Reading the interface of a minibinder against PrtN

The starting design is a helical minibinder of 83 residues that sits against the N-terminal region of its target, a pyocin activator PrtN family protein from Vibrionaceae. Every structure and outcome here reflects a computed view of the interface, not a laboratory measurement.

Target sequence: MNTAFALAFRFGSTVVPLKDVSEEFLGITPKTANSRANAGDLEIPVFQLRESTKSPYLVKIEDLAFYIDDCHRKAKAEWQSADPSREFFGQA

Starting design: SSPHWQALRSAEPSRRFMRNMFRFLAAVERGPAGEAEARAALAQMTPEELELVRILLPEIFEDDPRALRRAQRLLREERRRRQ

Predicted complex (target, then binder):
């Protein structure tokens, strides 16, 4: 299943607050996520609708989906390289 | 961004539709065991929502032809039931 569509239907939106995805997908608290967003120190692009440190940070679902897929691609490649019997896993 | 992703955004679908779509897709992924729940999810959708489902399915399941065929069959069956 396409990751972006799956996430969008799960969250009910194509744009979500950073606080709603930070723990599950970034492994950090909302407070830490906001601090890193202020510093420009997150693995995904975030933005505000208003230029203010008090505005909520938002994430486009397609950027979160890309991050997940990229992490998966890297992890799968490393997992496959560790054991030759895994070379063709999941290929149809 | 794909044209179908942009179509989803432009349609501004209700949260109710998004929830029912999520239930439908999750049920399709379970294979034959999920077909009853998949039908129940489609039954909660309007004709306009079912057309949006039809448009999006090829991109949603582009890497899973079996899931795509199952979803399309279930959608055809629901539309026929309403006639």
């Amino acid at each position: 299943m396409n990751t972006a569509f799956a996430l969008a239907f799960r969250f009910g939106s194509t744009v979500v607050p950073l606080k709603d995805v930070s723990e599950e997908f970034l492994g950090i608290t909302p407070k830490t996520a906001n601090s890193r967003a202020n510093a420009g120190d997150l693995e995904i692009p975030v933005f505000q609708l208003r230029e203010s440190t008090k505005s909520p940070y938002l994430v486009k679902i397609e950027d979160l989906a890309f991050y997940i897929d990229d992490c998966h691609r890297k992890a799968k490649a490393e997992w496959q390289s560790a054991d030759p019997s895994r070379e063709f896993f999941g290929q149809a | 961004s794909s044209p179908h992703w942009q179509a989803l955004r432009s349609a501004e679908p209700s949260r109710r539709f998004m929830r029912n779509m999520f239930r439908f897709l999750a049920a399709v992924e379970r294979g034959p065991a999920g077909e009853a729940e998949a039908r129940a999810a489609l039954a909660q959708m309007t004709p306009e929502e079912l057309e949006l489902v039809r448009i999006l399915l090829p991109e949603i399941f582009e890497d899973d032809p079996r899931a795509l065929r199952r979803a399309q069959r279930l959608l055809r069956e629901e539309r026929r039931r309403r006639q």

The binder's first, second and fourth helices gather around a target helix bearing Phe5 and Phe9. The first helix also reaches the target's Thr14, Ile61 and Glu62, while the second and fourth meet its Met1. This design is the initial running best.

1. Problem: Binder Trp5 touches target Ala4, Phe5, Ala8, Thr14 and Ile61 and hydrogen-bonds to Glu62, while binder Phe22 rests on target Phe9 and Arg10. Glutamine in place of Trp5, with aspartate in place of Phe22: keep or toss? Solution: Toss; predicted binding worsens greatly, and no reliable pose emerges. Losing aromatic surface probably hurts, though neither mutation can be blamed alone.

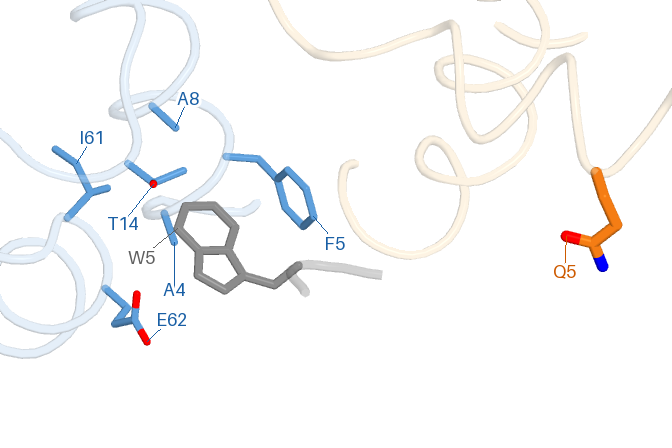
Glutamine (orange) in place of Trp5 (gray), overlaid on the earlier pose, with target residues including Phe5 and Glu62 in blue. The close-ups each come from a single predicted structure, whose polar contacts are dashed; the discussion ignores those that don't recur across predictions.

2. Problem: Leu25, in the binder's second helix, touches target Met1 and Phe9. Is valine in its place a help, a hindrance, or neither? Solution: A large hindrance to predicted binding, leaving the binder's placement uncertain. Valine is shorter and less suited to helices, so it may fail to span those two residues.

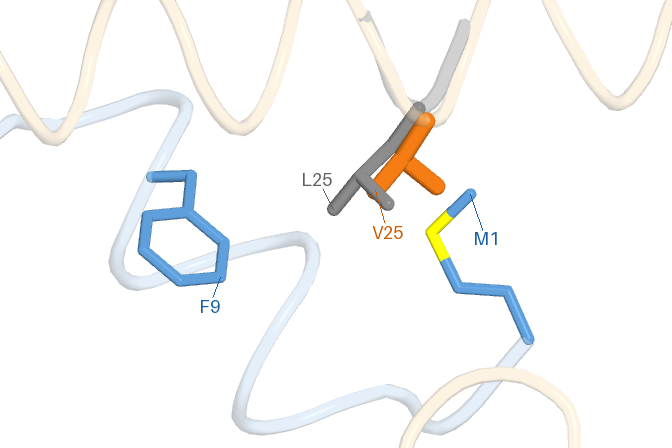
Valine in place of Leu25, overlaid on the earlier pose beside target Met1 and Phe9.

3. Problem: Binder Phe22 lies against target Phe9 and Arg10. How does tryptophan in its place affect affinity? Solution: Predicted affinity increases, and this mutant becomes the running best. Trp22 keeps both contacts and adds target Met1 and Ala6, suggesting that the larger ring fills available space.

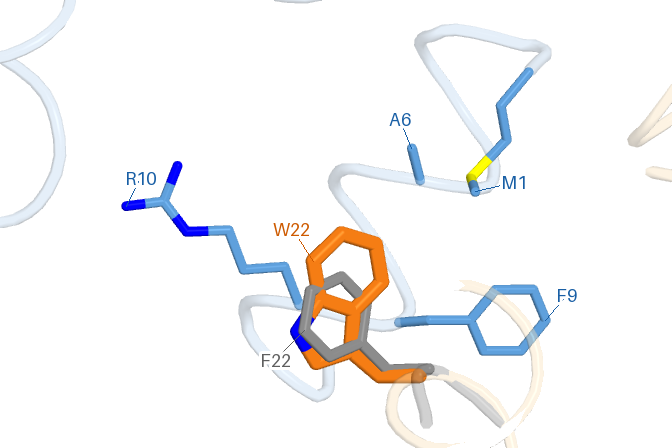
Tryptophan in place of Phe22, with target Met1, Ala6, Phe9 and Arg10.

4. Problem: Arg16, in the binder's second helix, has no lasting target contact. Would alanine in its place make binding worse or better? Solution: Neither, by prediction, so the running best keeps Arg16. Alanine also makes no regular contact, which probably explains the indifference.

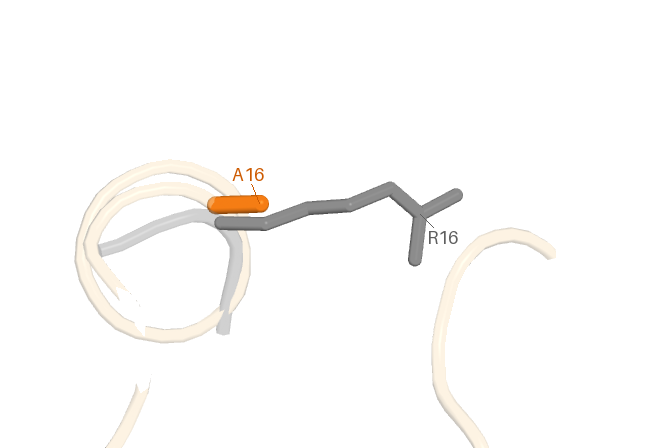
Alanine in place of Arg16, with no target residue near enough to draw.

5. Problem: Binder Trp22 touches target Met1, Ala6, Phe9 and Arg10, and binder Glu29 also touches Met1. What does glutamine in place of Trp22, with tyrosine in place of Glu29, do to binding? Solution: It greatly weakens predicted binding. Gln22 retains only Phe9 and Arg10, while Tyr29 touches Met1 and hydrogen-bonds to its backbone. That bond apparently cannot make up for the lost tryptophan.

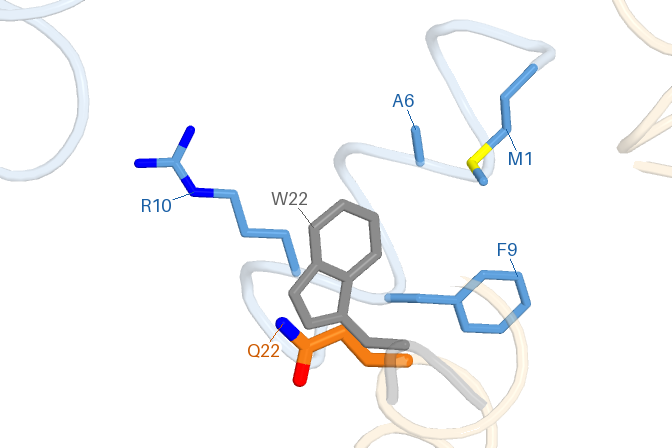
Glutamine in place of Trp22, with target Met1, Ala6, Phe9 and Arg10.

6. Problem: Binder Trp22 spans the same target patch, from Met1 to Arg10. Glutamine in its place, this time alone: keep or toss? Solution: Toss; modelled binding worsens sharply, with no dependable pose. This isolates position 22, where a flexible polar side chain seems a poor substitute for a broad ring.

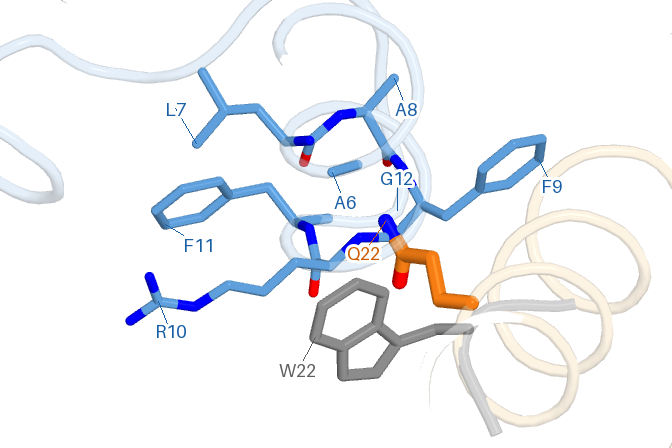
Glutamine in place of Trp22, overlaid on the earlier pose beside target Ala6 through Gly12.

7. Problem: Binder Leu25 touches target Met1 and Phe9, and Phe61, in the binder's fourth helix, also meets Met1. Is phenylalanine in place of Leu25, with valine in place of Phe61, a help, a hindrance, or neither? Solution: A severe hindrance to predicted binding, and the docking becomes uncertain. Crowding at position 25, a gap at 61, or both could be responsible.

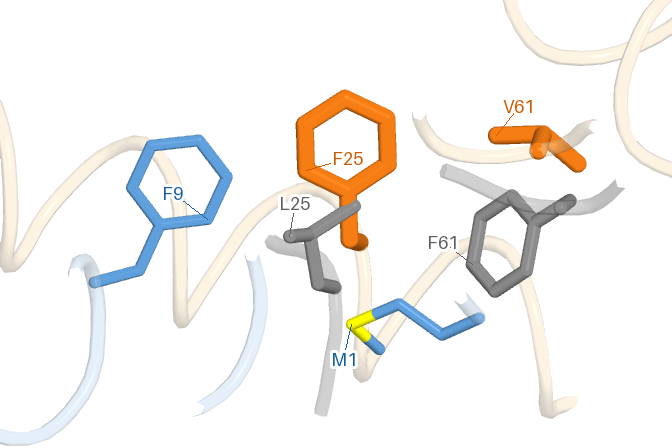
Phenylalanine in place of Leu25 and valine in place of Phe61, with target Met1 and Phe9.

8. Problem: Ile60, in the binder's fourth helix, touches target Phe5 and Phe9 and shares a backbone-to-backbone hydrogen bond with target Asn2. How does histidine in its place affect affinity? Solution: Computed affinity falls steeply, and no trustworthy pose remains. A polar ring probably fits badly beside the two phenylalanines.

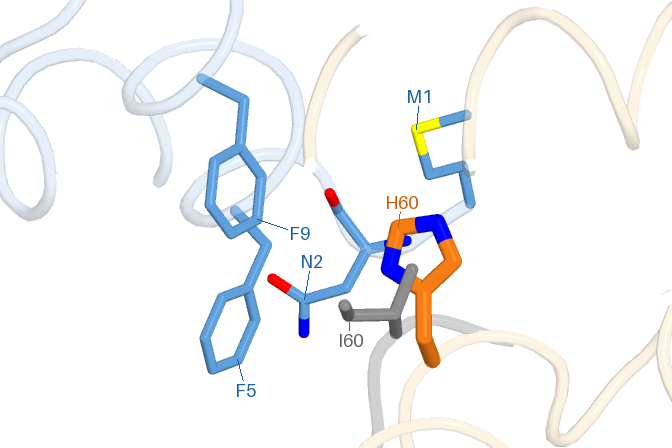
Histidine in place of Ile60, overlaid on the earlier pose beside target Met1, Asn2, Phe5 and Phe9.

9. Problem: Arg9, in the binder's first helix, forms a salt bridge with target Glu62 but lies near the positive target Lys60. Binder Ala26 has no lasting target contact. Would glutamate in place of Arg9, with leucine in place of Ala26, make binding worse or better? Solution: Better, by prediction, and both join Trp22 in the running best. Glu9 bridges to Lys60, though it now shares a charge with nearby Glu62, and both it and binder Leu8 touch target Thr14. Leu26 makes no regular target contact. The new charge pairing may be preferable, or leucine may steady the fold; this mutant cannot separate the two.

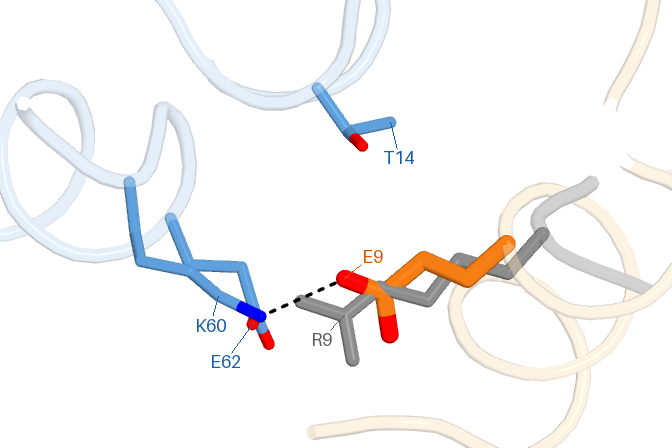
Glutamate in place of Arg9, with target Thr14, Lys60 and Glu62.

10. Problem: Met18, in the binder's second helix, lies across target Ala8, Phe9, Gly12 and Ser13. What does glycine in its place do to binding? Solution: It weakens predicted binding drastically, leaving no convincing pose. Glycine removes the side chain and tends to loosen helices, and both effects may contribute.

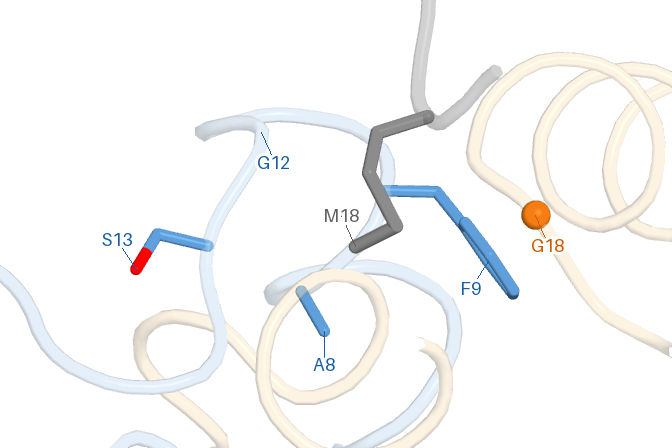
Glycine in place of Met18, overlaid on the earlier pose beside target Ala8, Phe9, Gly12 and Ser13.

11. Problem: Binder Met21 leans on target Phe9. Lysine in its place: keep or toss? Solution: Toss; expected binding worsens greatly, and the binder cannot be placed reliably. Lysine is similarly long and flexible, but its charge is probably costly to bury in this hydrophobic patch.

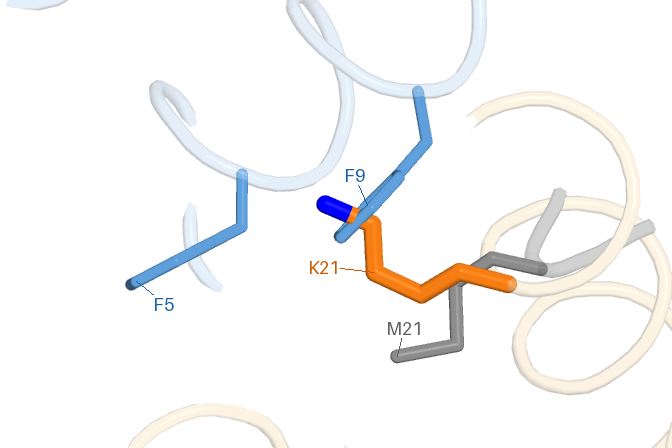
Lysine in place of Met21, overlaid on the earlier pose beside target Phe5 and Phe9.

12. Problem: Ser10, in the binder's first helix, has no regular target contact, while binder Ile60 touches target Phe5 and Phe9 and bonds to the Asn2 backbone. Is arginine in place of Ser10, with valine in place of Ile60, a help, a hindrance, or neither? Solution: A help to predicted binding, and both enter the running best. Val60 keeps the backbone bond and Phe5 but gives up Phe9, and binder Arg10 finds no lasting partner on the target. The contacts do not explain the gain, and neither mutation can claim it alone.

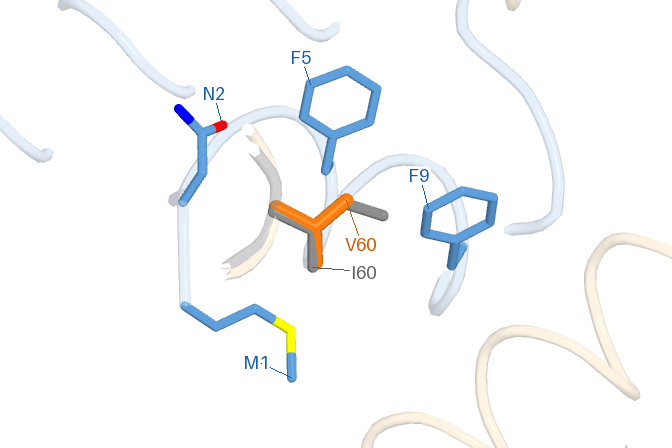
Valine in place of Ile60, with target Met1, Asn2, Phe5 and Phe9.

13. Problem: Binder Glu59 touches target Phe5, and the binder's own Glu62, in a loop, hydrogen-bonds to target Asn2. How does alanine in place of Glu59, with valine in place of Glu62, affect affinity? Solution: Predicted affinity stays about the same, so neither is carried forward. Ala59 still touches Phe5, while Val62 loses the bond. New contacts, from binder His4 to target Phe5 and binder Val60 to target Met1, may compensate.

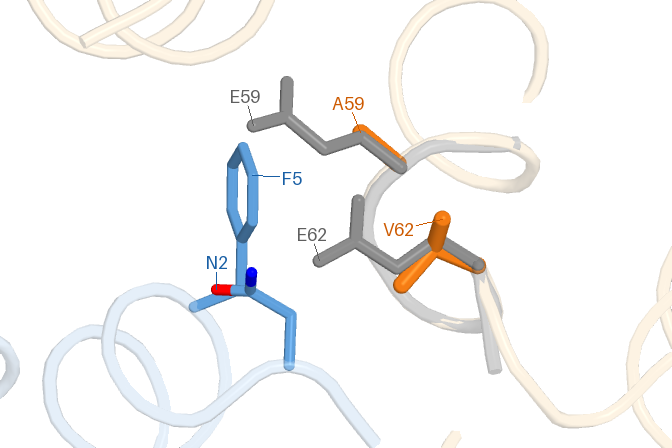
Alanine in place of Glu59 and valine in place of binder Glu62, with target Asn2 and Phe5.

14. Problem: Binder Leu25 touches target Met1 and Phe9, and binder Glu59 touches target Phe5. Would tyrosine in place of Leu25, with proline in place of Glu59, make binding worse or better? Solution: Far worse, as modelled. Tyr25 retains only Met1, and Pro59 still meets Phe5. Binder Val60 trades Phe5 for Phe9 and loses its backbone bond to target Asn2. Binder Glu29 leaves Met1, and binder Arg15 gains target Gly12. Tyrosine's bulk, or proline distorting the fourth helix, could drive this rearrangement.

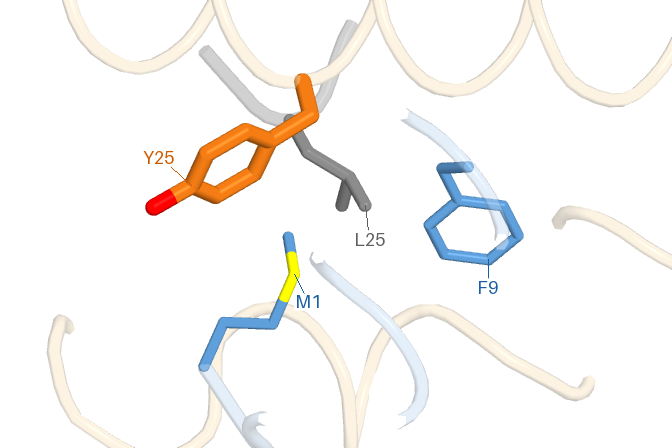
Tyrosine in place of Leu25, with target Met1 and Phe9.

15. Problem: Binder Glu9 pairs with target Lys60 near target Glu62, and binder Glu59 rests on target Phe5. What does tyrosine in place of Glu9, with histidine in place of Glu59, do to binding? Solution: It greatly weakens predicted binding. Tyr9 merely grazes target Thr14, His59 keeps Phe5, and binder Val60 gains target Met1. The lost salt bridge is a plausible cause, although histidine may contribute.

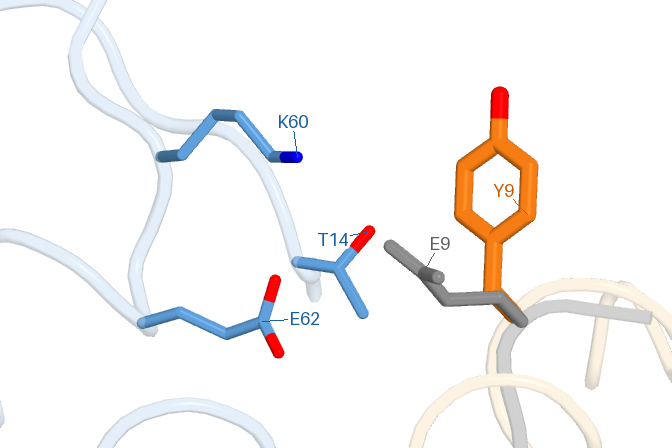
Tyrosine in place of Glu9, with target Thr14, Lys60 and Glu62.

16. Problem: Binder Leu25 and Glu29 both touch target Met1, and Leu25 also meets target Phe9. Lysine in place of Leu25, with proline in place of Glu29: keep or toss? Solution: Toss; computed binding worsens sharply, with no credible pose. Lysine brings charge to a hydrophobic patch and proline can break a helix, so either could be responsible.

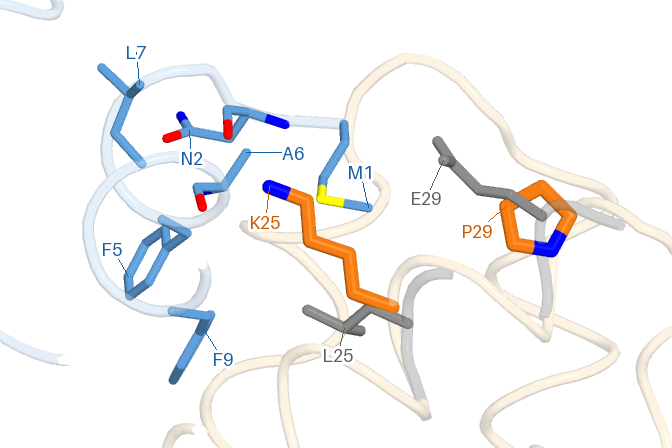
Lysine in place of Leu25 and proline in place of Glu29, overlaid on the earlier pose beside target residues including Met1 and Phe9.

The best design overall is mutant 12, which has a confidently modelled interface and is predicted to bind far better than the start. It carries Glu9, Arg10, Trp22, Leu26 and Val60.

Final design: SSPHWQALERAEPSRRFMRNMWRFLLAVERGPAGEAEARAALAQMTPEELELVRILLPEVFEDDPRALRRAQRLLREERRRRQ

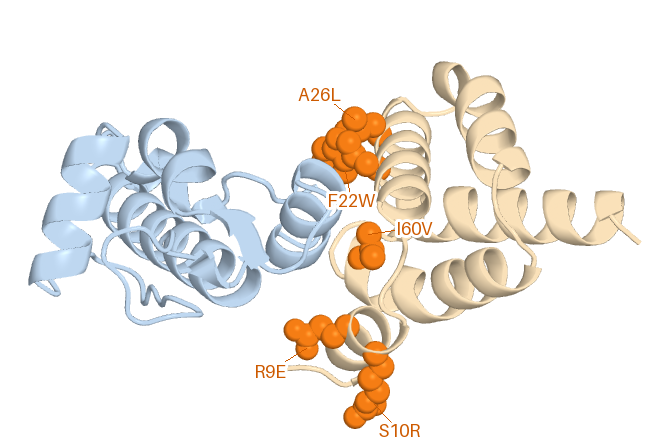
The final complex, with the target pale blue, the binder pale orange, and side chains that differ from the start as orange spheres.

The predictions favor a binder that covers target Met1, Phe5 and Phe9 with well-fitted hydrophobic side chains. On the binder's second helix, that means methionines at 18 and 21, a broad aromatic ring at 22, preferably tryptophan, and leucine at 25. Binder Trp5, Leu8, Leu56 and Phe61 complete the cover, though none is tested alone. Position 60 suits a branched aliphatic residue, valine or isoleucine, with its backbone bonded to target Asn2. Glutamate at binder position 9, facing target Lys60, also appears favorable, although that evidence comes from paired mutations.

The predictions disfavor polar or charged replacements at binder positions 21, 22 and 60, glycine at 18, and valine at 25. Paired mutations also argue, less directly, against aromatic or charged residues at 25 and against proline in the helices that meet the target.